Mutational analysis of a nanobody designed against dihydrodipicolinate reductase

The target is dihydrodipicolinate reductase from Pseudomonadota.

Target sequence, possibly a single domain: MKLKLGNTGRALAAALALSAAAGGALAQNFITSKAEVEQLLSGATFIGVYLRTESAYTLKFGSDGMLTDTTGAKARWWVDEQARYCREWLDGKLKGNTACMNVEFEDGQVALYSEGKKVVEGIVTGN

Starting nanobody, numbered sequentially along the chain: QLQLVESGGGLVQAGGSMRLSCAASGSSGFYISGWHRQAPGKQRELVAAIIDGIIYYDDSVKGRFTISRDNTKNTVYLQMNSLKVEDTAVYYCARMVYRGGSSKMYWGQGTQVTVSS

None of these nanobodies has been made or assayed, and all structures and effects on binding are predictions.

Design 1. The CDR1 mutation F30→K is predicted to improve binding. The starting nanobody cannot be placed reliably on the target, whereas the mutant adopts a defined pose in which K30 forms a salt bridge with target E54. An amine probably suits this acidic strand residue better than a phenyl ring does. This design becomes the running best.

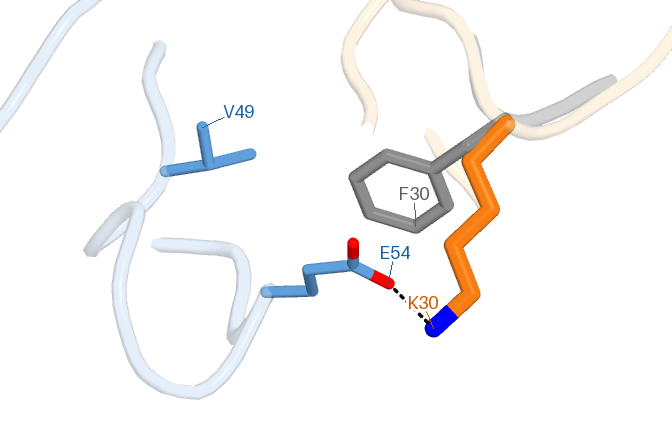
Binder mutation F30→K with target V49 and E54, showing the old side chain in gray, the new one in orange and target residues in blue. In every panel, a dashed line is a polar contact in that particular model; some don't hold up in repeat predictions, and the text doesn't count them.

Design 2. K30→H/M96→Y/S103→Y, spanning CDR1 and CDR3, ranks worse than the running best and is dropped. Beforehand, K30 pairs with target E54, M96 lies against target Q109, E121 and G122, and S103 hydrogen-bonds to target Q109 and E121. The mutant has no dependable pose. Loss of the lysine charge or crowding by the tyrosines could be responsible, but their effects cannot be separated.

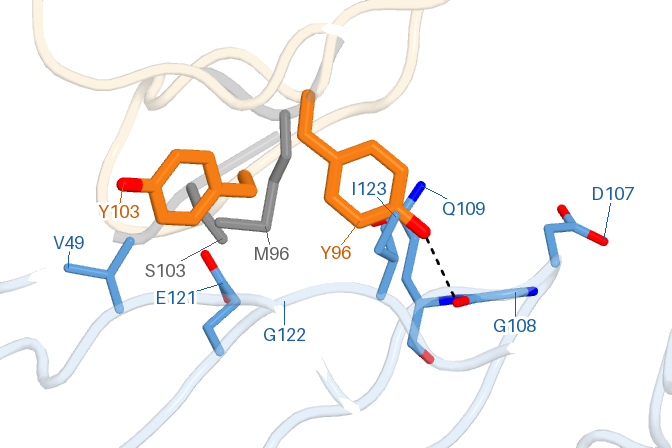
Binder mutations M96→Y/S103→Y, with target residues including Q109, E121 and G122.

Design 3. In CDR2, I51→V is expected to enhance affinity and is carried forward. Valine keeps the isoleucine's contact with target A56. Elsewhere, binder K30 gains a hydrogen bond to the backbone of target E54, and binder I54 meets target Y57. The shorter side chain may let the neighboring loops settle more closely against this strand.

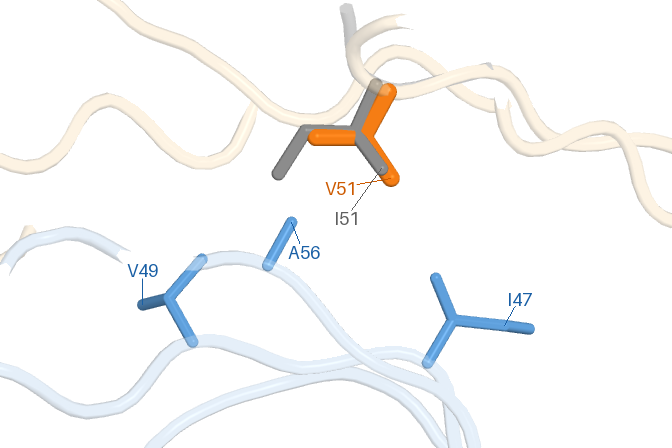
Binder mutation I51→V with target I47, V49 and A56.

Design 4. I32→Y, in CDR1, ranks about level with the running best, so isoleucine stays. I32 rests on target I47, G48 and V49, while tyrosine contacts target V49, Q109 and G122 and hydrogen-bonds to Q109. The pose shifts: binder V51 and I54 leave target A56 for I47, I54 also loses target Y57, and binder D52 moves onto A56. The gains and losses appear to cancel.

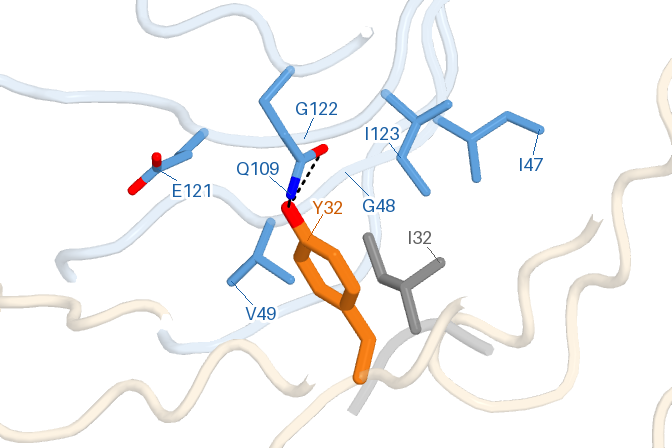
Binder mutation I32→Y, with target residues including I47, V49, Q109 and G122.

Design 5. The CDR3 mutation M96→L leaves predicted binding essentially unchanged and is not adopted. Leucine covers target Q109, E121 and G122 just as methionine does, suggesting that either medium-sized nonpolar side chain fits this surface.

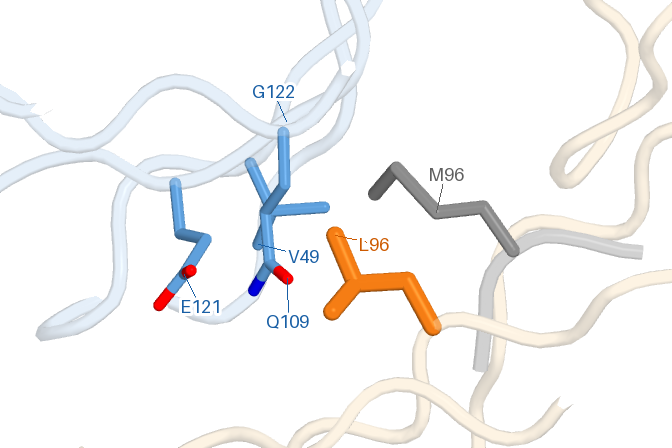
Binder mutation M96→L with target V49, Q109, E121 and G122.

Design 6. Y98→F, also in CDR3, is predicted to stabilize the complex and joins the running best. Tyrosine contacts target V49 and E54, whereas phenylalanine keeps V49 and exchanges E54 for target L51 and E121. The backbone of binder S103 gains a hydrogen bond to E121 and binder M105 reaches target Q109, although binder I32 loses target G48. Without its hydroxyl, the ring probably sits more comfortably on the nonpolar V49 and L51.

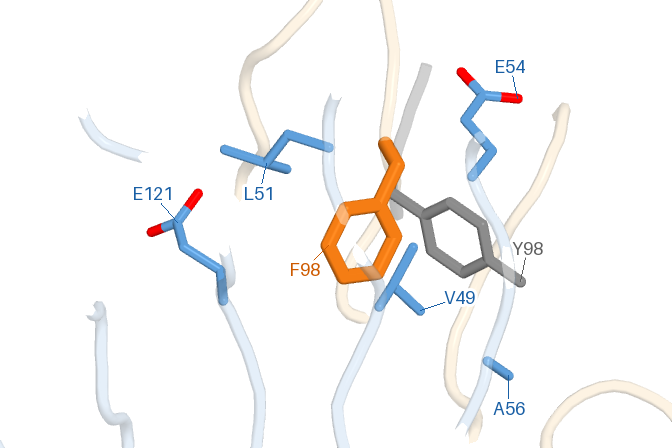
Binder mutation Y98→F, with target residues including V49, L51, E54 and E121.

Design 7. With K104→R in CDR3, expected affinity stays about the same, and lysine is retained. Neither residue makes a lasting contact with the target, consistent with the small consequence of exchanging one positive side chain for another.

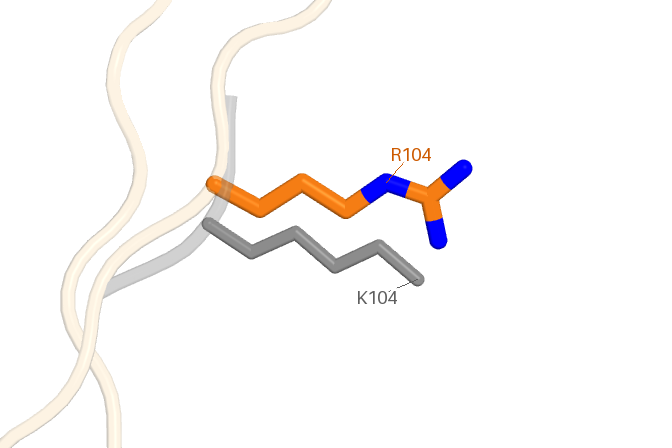
Binder mutation K104→R, with no target residue near enough to be drawn.

Design 8. A49→L/Y56→R/S103→R, across CDR2 and CDR3, is predicted to impair binding severely and is discarded. In the running best, A49 only grazes target I47, Y56 lies across target T45, I47 and T125, and S103 hydrogen-bonds to target E121. No reliable pose emerges for the mutant. Replacing an aromatic ring with a charge on an uncharged patch is a plausible cause, but added bulk at the other positions may also matter.

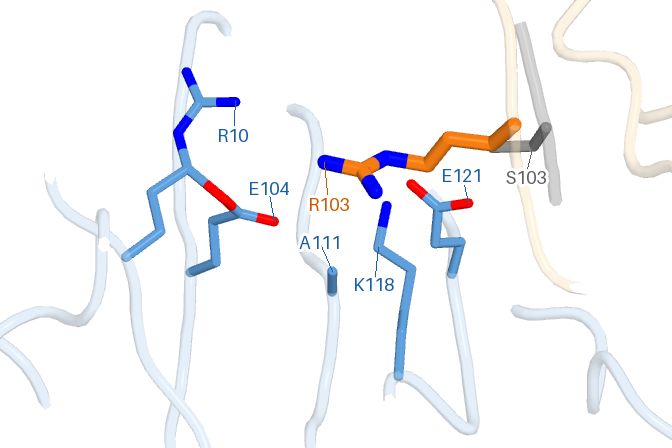
Binder mutation S103→R, with the variant laid onto the earlier design's pose and target residues including A111, K118 and E121.

Design 9. K30→F/V51→I, which restores the starting residues at these CDR1 and CDR2 positions, ranks far worse. F30 still touches target V49 and E54 but lacks the lysine's hydrogen bond to the E54 backbone. I51 still touches target A56, and the pose shifts. The result agrees with designs 1 and 3, although it does not divide the loss between the mutations. K30 and V51 remain.

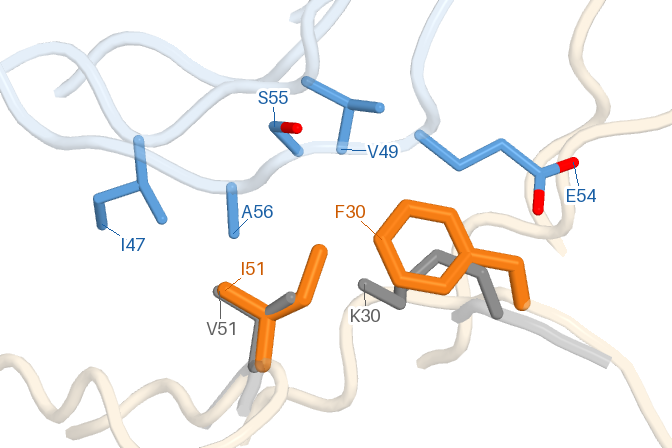
Binder mutations K30→F/V51→I, with target residues including V49, E54 and A56.

Design 10. The CDR2 mutation D52→N is expected to reduce affinity sharply and is rejected. Aspartate only skims target E54 and A56, whereas asparagine hydrogen-bonds to the E54 backbone. Binder K30 loses its own bond to that backbone and forms a salt bridge with E54 instead, and binder F98 loses target L51. Binder L46 gains a backbone hydrogen bond to target T125, and binder M96 reaches target I123. Asparagine may displace K30 from a better arrangement, but the contacts do not readily explain so large a loss.

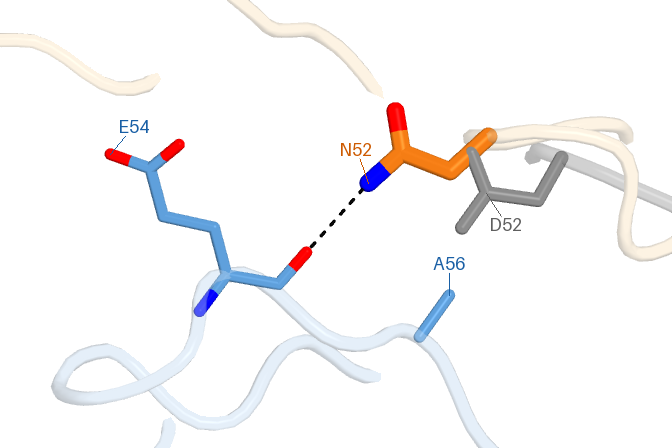
Binder mutation D52→N with target E54 and A56.

Design 11. V51→A/I54→L/F98→L, in CDR2 and CDR3, is predicted to destabilize the complex, and the running best stands. Unlike valine, A51 scarcely reaches target A56. L54 keeps target A56, Y57 and T58 but loses T70, and L98 keeps target V49 but loses L51 and E121. All the replacements are nonpolar, so size and shape probably matter, though no single mutation can be blamed.

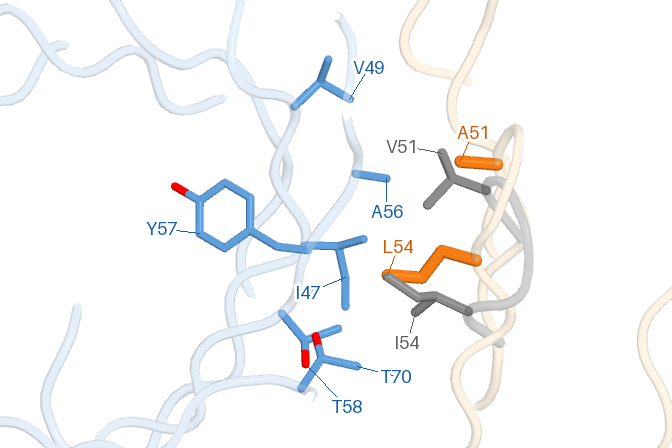
Binder mutations V51→A/I54→L, with target residues including A56, Y57, T58 and T70.

Design 12. G53→D/S103→G ranks better and becomes the running best. Position 53, in CDR2, has no persistent target contact before or after. In CDR3, G103 gives up the serine's side-chain hydrogen bond to target E121 but keeps the one from its backbone, while binder I32 regains target G48. The hydroxyl thus seems dispensable. Altered loop conformation may explain the gain, which cannot be assigned to either mutation alone.

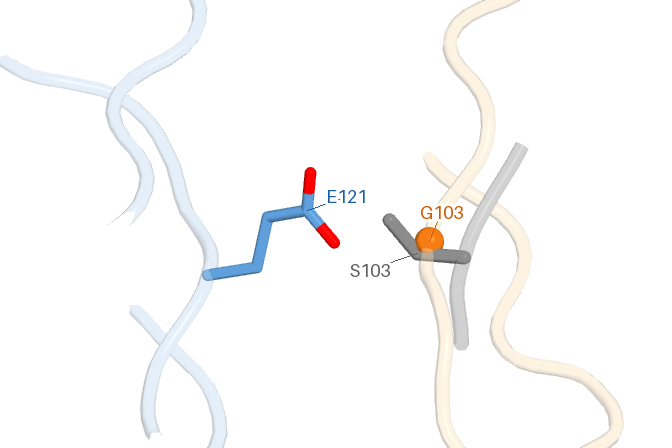
Binder mutation S103→G with target E121.

Design 13. S33→A/M96→L/R99→S, in CDR1 and CDR3, is predicted to improve binding, and all three mutations are kept. Positions 33 and 99 do not steadily engage the target in either form. L96 preserves the methionine's contacts with target Q109, E121 and G122, and binder I32 now also reaches target I123. Because M96→L alone is neutral in design 5, the benefit may arise indirectly from the other mutations or from the combination.

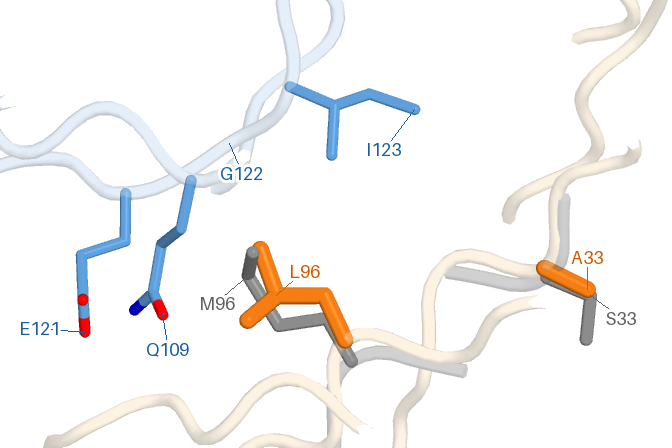
Binder mutations S33→A/M96→L with target Q109, E121, G122 and I123.

Design 14. G101→I, in CDR3, makes no appreciable difference to predicted binding and is not retained. Glycine brushes target L51, and isoleucine makes only glancing contact with target L51 and K118. A salt bridge also appears between binder R44 and target D107, without evident benefit. Position 101 seems too peripheral for extra nonpolar surface to help.

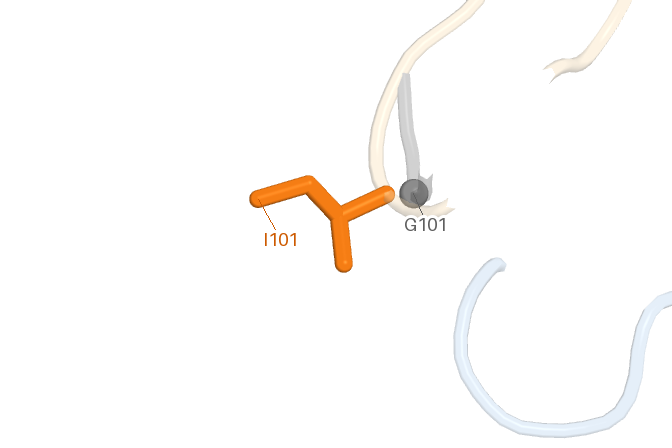
Binder mutation G101→I, with no target residue close enough to be shown.

Design 15. D52→Y, in CDR2, is predicted to destabilize the complex greatly, so aspartate stays. The ring presses against target A56, which aspartate hardly reaches, but binder I32 loses target I47. Binder K30 again trades its hydrogen bond to the backbone of target E54 for a salt bridge. Asparagine produces the same switch, suggesting that D52 helps to position K30, perhaps through its negative charge.

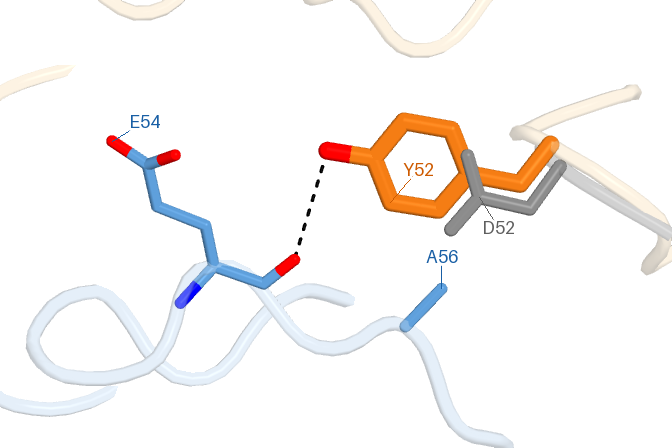
Binder mutation D52→Y with target E54 and A56.

Design 16. The CDR3 mutation G103→H is expected to reduce affinity and is set aside. In the running best, the glycine backbone hydrogen-bonds to target Q109 and E121. Histidine instead leans on E121 and makes side-chain hydrogen bonds to target K118 and E121, while binder D52 closes on target A56. These contacts apparently do not compensate for the lost backbone bonding.

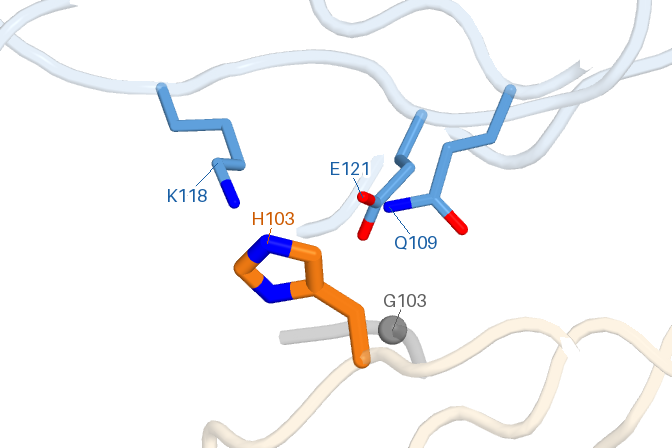
Binder mutation G103→H with target Q109, K118 and E121.

Design 17. D52→R/I54→Y/L96→R, in CDR2 and CDR3, ranks far worse and is not adopted. The mutant cannot be placed on the target with confidence. It reverses the charge at position 52 near target E54, enlarges a side chain fitted against target A56, Y57, T58 and T70, and puts a charge where leucine covers target Q109, E121 and G122. Any of these changes could contribute.

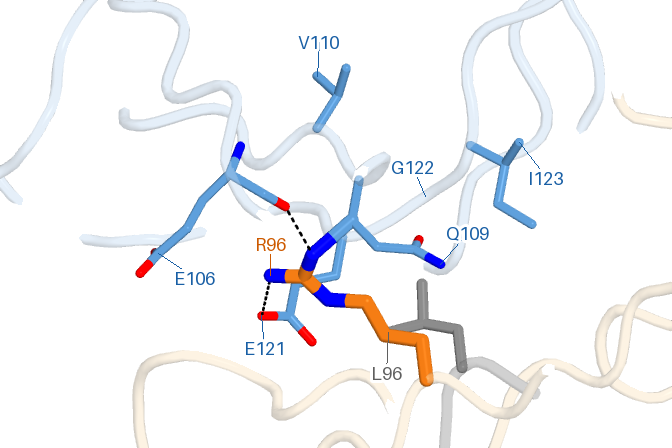
Binder mutation L96→R, with target residues including Q109, E121, G122 and I123.

The overall best is design 13, which carries F30→K/S33→A/I51→V/G53→D/M96→L/Y98→F/R99→S/S103→G. It ranks far better than the starting nanobody, and its interface is predicted with confidence.

Final sequence: QLQLVESGGGLVQAGGSMRLSCAASGSSGKYIAGWHRQAPGKQRELVAAIVDDIIYYDDSVKGRFTISRDNTKNTVYLQMNSLKVEDTAVYYCARLVFSGGSGKMYWGQGTQVTVSS

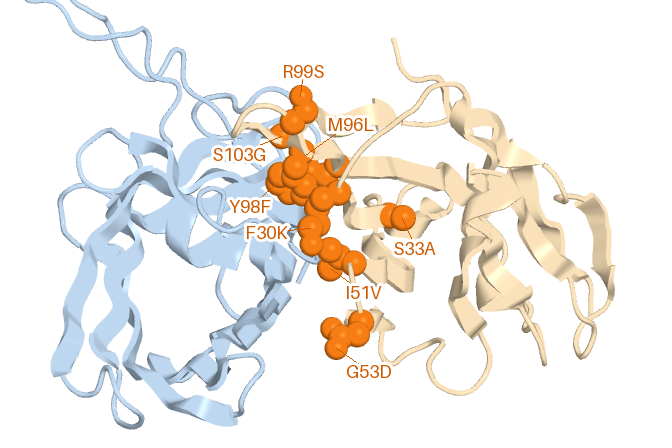
The whole final complex, with the target in pale blue, the binder in pale orange and side chains that differ from the start as orange spheres.

The predictions favor a binder that covers the target's strands with closely fitting, largely nonpolar side chains. Binder I32 lies on target I47, G48, V49 and I123, and a phenyl ring at binder position 98 spans target V49, L51 and E121. In CDR2, the compact V51 meets target A56, the β-branched I54 fits target A56 through T58 and T70, and the aromatic Y56 covers target T45, I47 and T125. Leucine or methionine serves at position 96, against target Q109, E121 and G122. Binder L46 (against target I123 and T125), M105 (against target G108 and Q109) and W107 (hydrogen-bonded to target D107) complete the interface, though their preferences are untested.

For polar contacts, the predictions favor lysine at binder position 30, bonded to the backbone of target E54, together with aspartate at 52 despite its marginal contact. They also favor a small residue at 103 whose backbone can reach target Q109 and E121. They disfavor replacing D52 and placing histidine at 103. On the evidence of combined mutations only, they also disfavor trimming or reshaping the side chains at 51, 54 and 98 and introducing arginine at 56 or 96.